Changing a nanobody against a bacterial nucleotidyltransferase domain protein

The target was a bacterial polymerase beta nucleotidyltransferase domain-containing protein.

Target sequence: MEDKERVIDIEPRHEKILKEILEKYLSNKTVWAYGSRVKWTATKVSDLDLTVFGASEKQIYDAKEVFEESSLPFRVSLMAWEDMPEEFKDNIREKYVVLIP

Starting nanobody, numbered sequentially along the chain: QVQLVESGGGLVQPGGSLRLSCAASGFTFTSYYIASMGWFRQAPGQGLEAVAAIALAPPETYYADSVKGRFTISRDNSKNTLYLQMNSLRAEDTAVYYCAAARYGFPRKPEDLDYWGQGTLVTVSS

A model of the two together, with the target as the first chain:
Amino acid sequence: MEDKERVIDIEPRHEKILKEILEKYLSNKTVWAYGSRVKWTATKVSDLDLTVFGASEKQIYDAKEVFEESSLPFRVSLMAWEDMPEEFKDNIREKYVVLIP
Amino acid sequence: QVQLVESGGGLVQPGGSLRLSCAASGFTFTSYYIASMGWFRQAPGQGLEAVAAIALAPPETYYADSVKGRFTISRDNSKNTLYLQMNSLRAEDTAVYYCAAARYGFPRKPEDLDYWGQGTLVTVSS
């Protein structure tokens, strides 16, 4: 049971909105969270950094538009894993949370 | 409470094989509460070193250079168990082997692992 344990520095109500969007627009795609909200160094306005595995450019574009129109109080940075330089991937591997398996 | 219990260690001759198991409880591999798991070892008089590791979603593996091609990490989600198949064993593989899990990431440093088993001894000797 992990439904009350927080691993990402975002409010539970915002996490619900986040996951609903991800499941609708990135259906069946693995998503990792990384960056300051996983390291617990974020401010209230820090971006939420996400990477997605195997999503098309259209899926990512559509999800980004929905995040921008959402009620989330922070920006969502969403990038395809496949487009990242290997050094950046190595940094993400050091500390991430599986947000959508 | 996350618990990791290793088994399968023992005495084996050089060139032999052993399969280590790590039974996990307190979480399931398919819940993805744990981001990654791995095997670490400590030889007499040495520090802990990473041997092999696996990210749980999406699957990705790491192997130390000293074991590549000889050791294979795997998991069985239905049994909630991590494995290390060790082939072509050498005297320098003698160590206590620990199963470990990270809540976050895919770390290689022991201090970044959150949960540890108690270890199982592997002795490779003539």

All structures and binding outcomes here were estimated by computation, and none was measured.

The binder was first modified through S31->R/A57->P/P58->A, and its predicted affinity fell. In the starting design, which served as the baseline, A57 in CDR2 made a backbone hydrogen bond to target W32, P58 rested against target T30, W32 and F53, and S31 had no stable contact. The mutant could not be placed reliably on the target. Proline lacks a backbone NH, so shifting it by one position may have cost both the hydrogen bond and the fit against the aromatic rings.

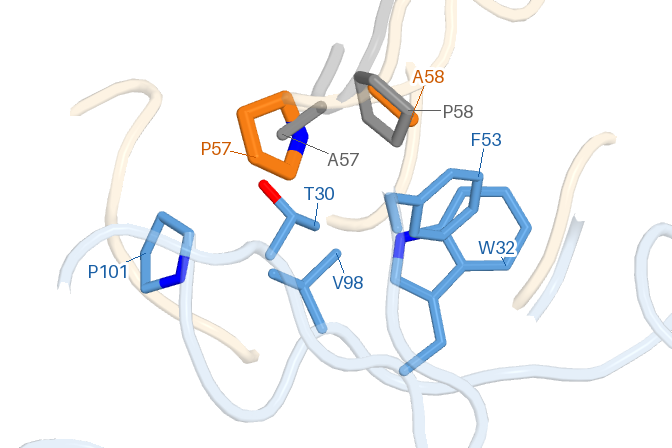
A57->P/P58->A beside target T30, W32, F53, V98 and P101, with old side chains gray, new ones orange and target residues blue. Here and below, any dashes link polar atoms that lie close in one sampled model; the text goes by what most predictions agree on, which may be fewer bonds.

Once P59->D/R108->L/L113->Y was introduced, the nanobody became a weaker predicted binder. None of the replaced residues had a steady hold on the target, and the mutant's position was uncertain, so contacts did not explain the loss.

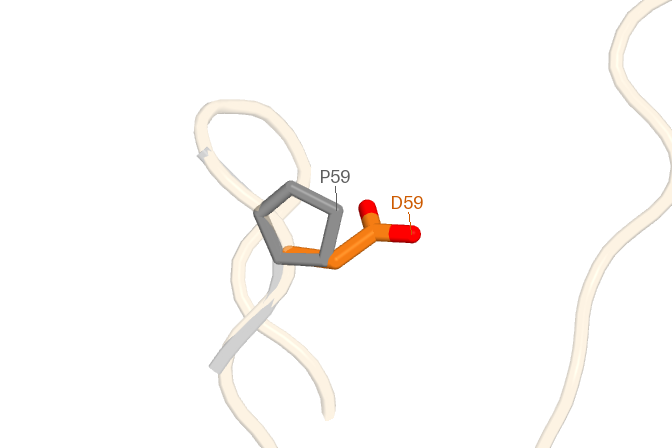
P59->D, with no target residue near enough to draw.

S31->R/Y33->W/R103->E had a roughly neutral influence on predicted binding, and the baseline stayed. Binder Y33 had hydrogen-bonded to target E5, and R103 had formed a salt bridge with it. Now W33 leaned on target K4, E103 only grazed target Y96, and R31 found no partner. The bonds to E5 therefore seemed dispensable, or their loss was offset.

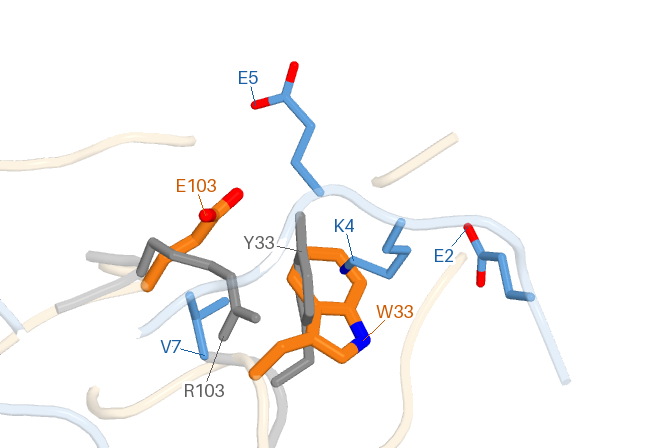
R103->E/Y33->W near target E2, K4, E5 and V7.

Carrying Y33->K/A57->R/Y104->F, the binder formed a weaker modelled interaction than the baseline. The changes removed the tyrosine bonded to target E5, put a long charged side chain near target W32 and P101, and took the hydroxyl from a ring lying against target V7, K95 and V97. No dependable structure emerged to show which mattered.

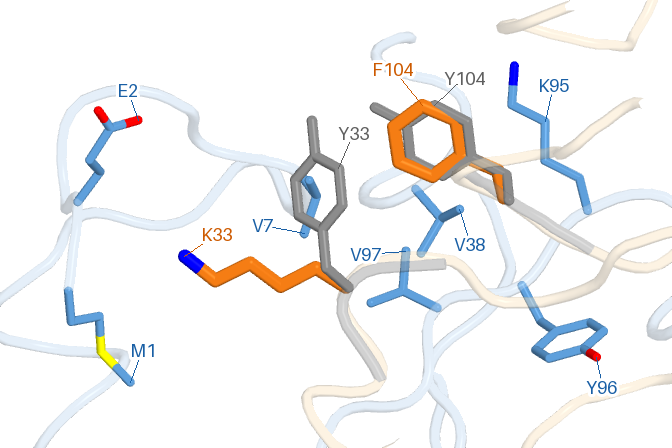
Y104->F/Y33->K with target residues including E2, V7, V38, K95 and V97.

The Y33->I/G105->D/F106->Q mutant looked like a worse binder than the baseline in the predictions. In CDR3, G105 and F106 had formed backbone-to-backbone hydrogen bonds with target Y96 and R93, respectively. The mutant had no clear binding mode. Glycine allows backbone shapes that other residues resist, so aspartate may have disturbed this pairing, although the loss of two aromatic rings could also have contributed.

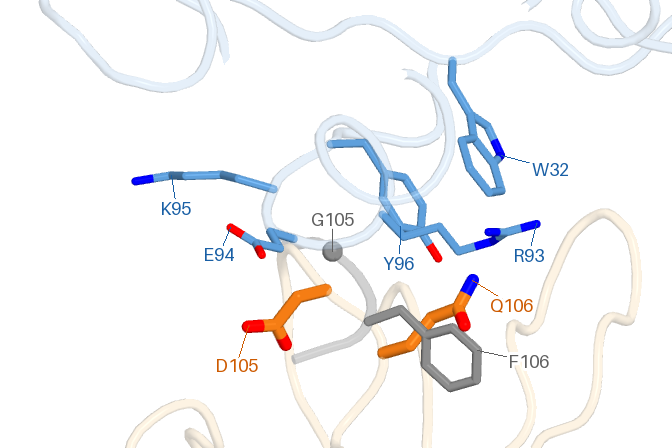
G105->D/F106->Q beside target W32 and R93 through Y96.

Where Y32->M/Y104->R/F106->L was made, predicted affinity climbed, and this mutant became the baseline. Binder R104 kept the tyrosine's contacts with target V7, K95 and V97 and added a hydrogen bond to the backbone of target V38. Arginine offers a nonpolar stem and a hydrogen-donating tip, which may have suited this site despite the nearby positive charge of K95. Binder L106 gave up the ring's packing but kept the backbone bond to target R93, while M32 traded target V98 for K19 and stayed against P101. Binder A35 also gained a backbone hydrogen bond to target Y96. No single change could be credited.

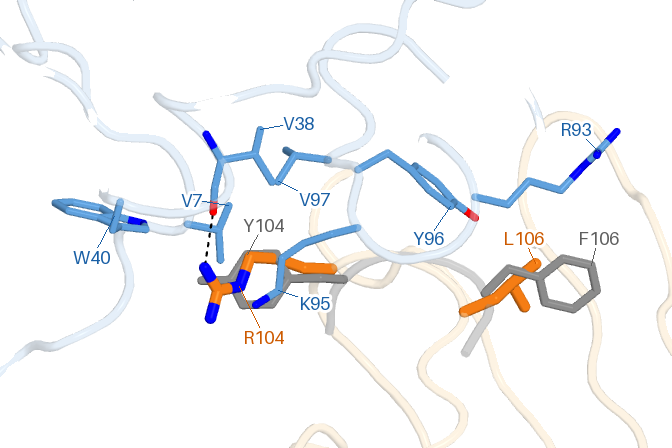
Y104->R/F106->L among target V7, V38, W40, R93, K95, Y96 and V97.

The binder was next modified through P58->H alone, and its predicted affinity fell sharply. The compact proline ring had nestled against target T30, W32 and F53, whereas the mutant could not be positioned with confidence. A larger, more polar histidine probably fitted this aromatic patch poorly, and the loop may also have needed proline's rigidity.

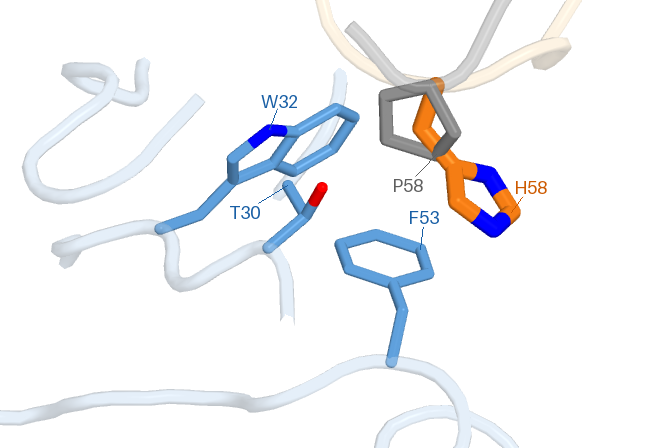
P58->H beside target T30, W32 and F53.

Once A35->V/R104->Y/G105->V was introduced, the nanobody became a much weaker predicted binder. Its A35 and G105 had both made backbone hydrogen bonds with target Y96, and branched valines may have crowded that close approach. The arginine that reached target V38 was also gone. Without a reliable model of the complex, these explanations remained tentative.

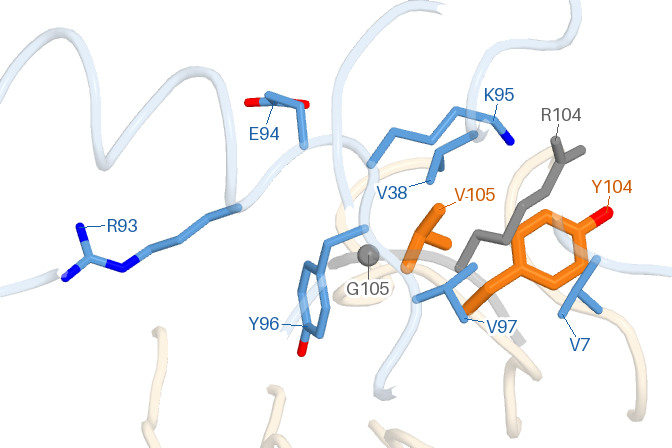
R104->Y/G105->V near target V7, V38 and R93 through V97.

T30->V within the binder's CDR1 favored predicted binding and was carried into the baseline. The threonine had only brushed target P101, the valine made no lasting contact, and binder R104 stopped packing against target K95. The gain belonged to this one change, but the contacts did not account for it.

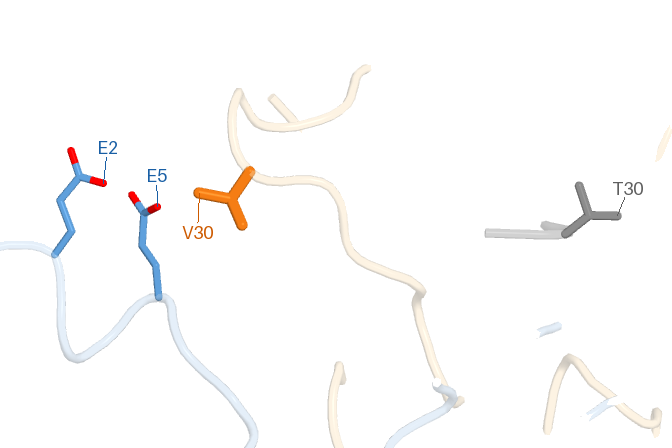
Binder T30->V near target E2 and E5, with the old binder laid onto the new pose.

Carrying P58->W/E60->Y/Y62->Q, the binder formed a far weaker computed interaction than the baseline. Binder E60 had made a salt bridge with target R93, and Y62 had lain against that arginine and hydrogen-bonded to it. Both were replaced while a bulky tryptophan took the proline's place by target W32 and F53. The mutant's placement was unresolved, and disruption at either site could have been responsible.

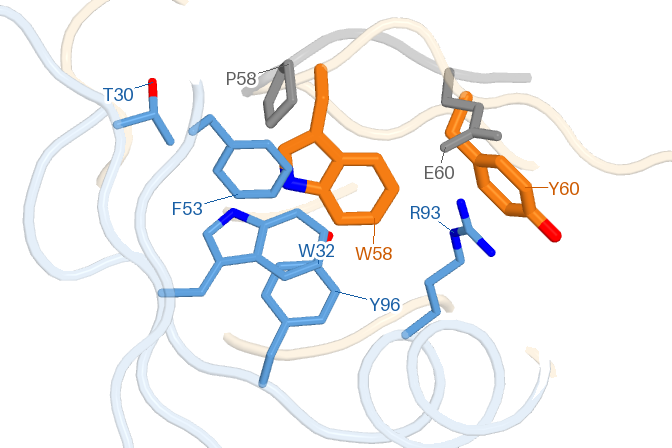
P58->W/E60->Y laid onto the earlier design's pose, beside target T30, W32, F53, R93 and Y96.

The V30->N/A57->W/R104->W mutant looked like a poorer binder than the baseline when modelled. Binder N30 skimmed target P101, and W57 kept the backbone bond to target W32 while reaching V98 as well as P101. Binder W104 lay against target K95 and V97 but lost target V7 and the hydrogen bond to V38. Those losses may have outweighed the extra packing in CDR2.

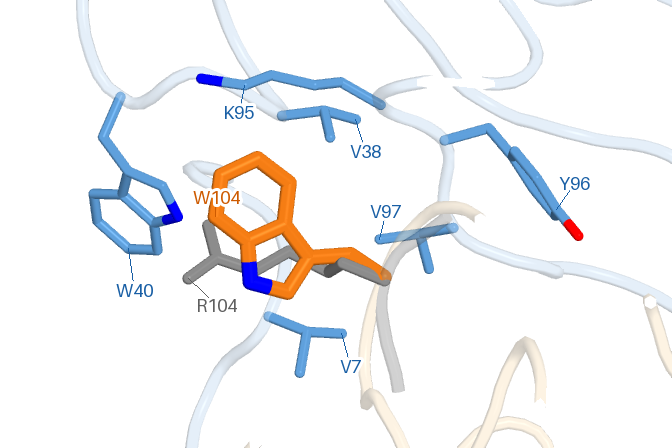
R104->W among target V7, V38, W40, K95, Y96 and V97.

Where A35->L/R104->S/L106->H was made, predicted affinity dropped steeply. No trustworthy arrangement of the complex was found. Leucine may have been too large for the spot where binder A35 met target Y96, and serine was probably too short to span target V7, V38 and V97. The histidine's effect on the backbone bond to target R93 was unknown.

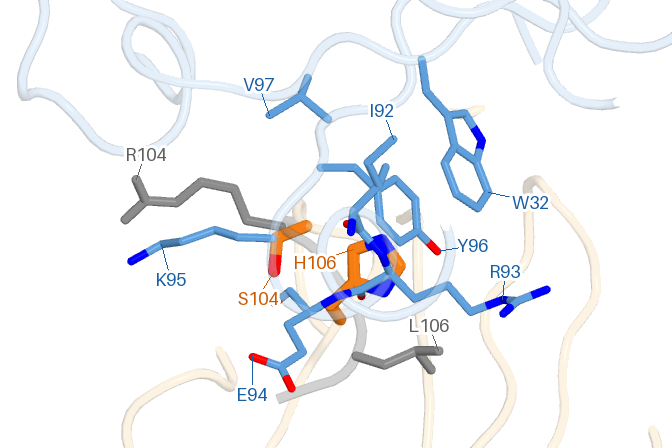
R104->S/L106->H laid onto the earlier design's pose, near target W32 and I92 through V97.

The binder was then modified through R104->Y/L106->F/L113->R, and its expected affinity fell. Binder Y104 touched target V7, V38, K95 and V97 and hydrogen-bonded to target W40 and the V7 backbone, in place of arginine's bond to V38. Binder F106 kept the backbone bond to target R93, R113 had no steady partner, and Y62 lost its hydrogen bond to R93. A well-connected tyrosine thus did not guarantee a better prediction.

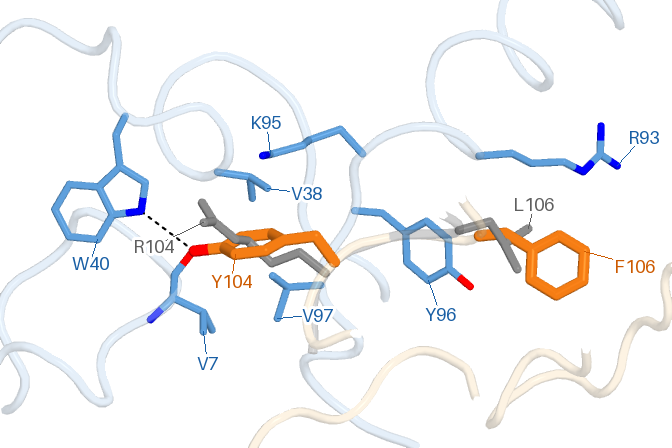
R104->Y/L106->F beside target V7, V38, W40, R93, K95, Y96 and V97.

Once Y33->A/P58->E/R108->S was introduced, the nanobody became a far weaker predicted binder. In the baseline, Y33 had rested on target V98, and R108 had lightly touched target E94. The mutant had no convincing position on the target. A charged, flexible glutamate was probably a poor substitute for proline against target T30, W32 and F53, though the two shortened side chains may have added to the loss.

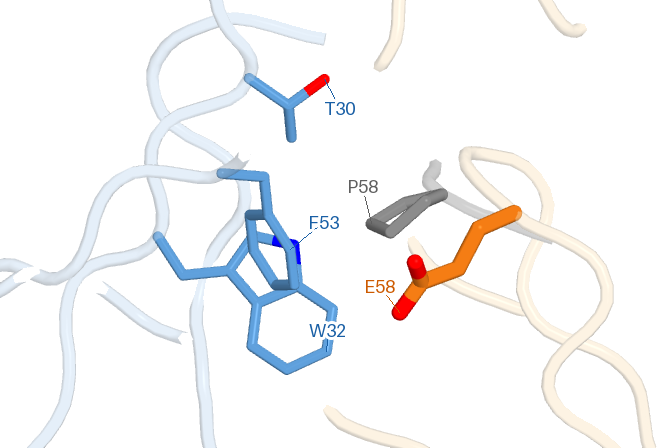
P58->E laid onto the earlier design's pose, beside target T30, W32 and F53.

R104->Y/L106->F/R108->W within the binder's CDR3 disfavored predicted binding. Binder Y104 and F106 made the same contacts as they had alongside L113->R, and W108 lost arginine's faint contact with target E94. Two losses sharing the aromatic pair suggested that R104 with L106 was the better combination, though each mutant carried a third change.

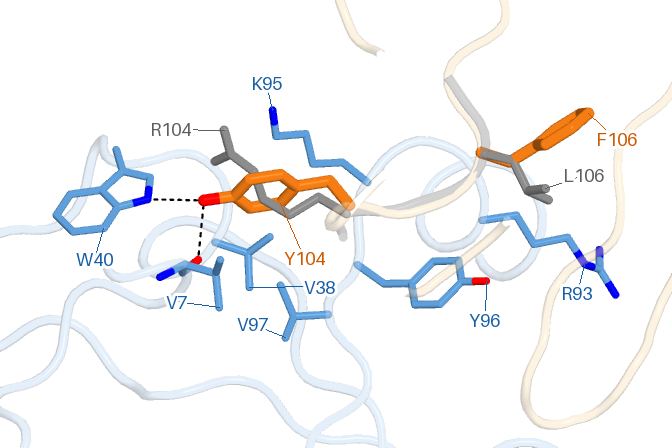
R104->Y/L106->F among target V7, V38, W40, R93, K95, Y96 and V97.

Carrying L56->I/E60->Q/P107->G, the binder formed a stronger modelled interaction than the baseline, and the changes were kept. Binder Q60 made a hydrogen bond to target R93 in place of the salt bridge, while positions 56 and 107 had no stable contact before or after. Elsewhere, binder R104 gained packing against target V38, and Y62 lost its hydrogen bond to target R93. A neutral amide apparently sufficed beside that arginine, and the other two changes may have let the loops settle differently, but none was tested alone.

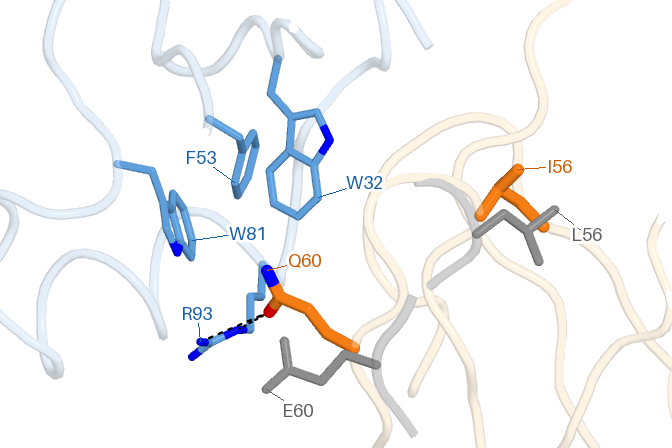
E60->Q/L56->I near target W32, F53, W81 and R93.

That mutant was the best design overall, with a confidently modelled interface and far better predicted binding than the starting nanobody. It carried T30->V/Y32->M/L56->I/E60->Q/Y104->R/F106->L/P107->G.

Final sequence: QVQLVESGGGLVQPGGSLRLSCAASGFTFVSMYIASMGWFRQAPGQGLEAVAAIAIAPPQTYYADSVKGRFTISRDNSKNTLYLQMNSLRAEDTAVYYCAAARRGLGRKPEDLDYWGQGTLVTVSS

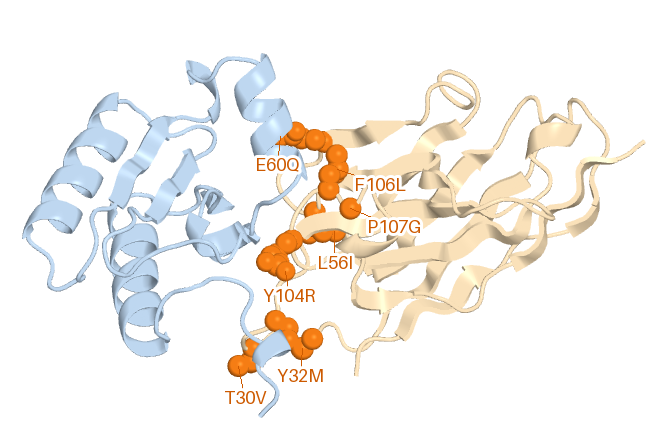
The whole final complex, with the target pale blue, the binder pale orange and the side chains that differ from the start as orange spheres.

Against this target, the predictions favored a CDR3 whose backbone paired with target Y96 and R93 through binder G105 and L106, with a small A35 also close against Y96. At binder position 104 they favored arginine, which lay across target V7, V38 and V97 and hydrogen-bonded to the V38 backbone. In CDR2 they favored proline at 58 against target T30, W32 and F53, a backbone bond from A57 to target W32, and a hydrogen-bonding side chain such as glutamine at 60 for target R93. In the final model, binder Y33 also engaged target V7 and K19, R103 bonded to the backbone of target K4 and E5, and R108 formed a salt bridge with target E94.

The clearest thing to avoid was replacing binder P58, since every mutant that did so had weaker predicted binding, including one with no other change. The predictions also disfavored larger side chains at binder positions 35 and 105, and aromatic or short replacements for R104, although these were only tried together with other changes.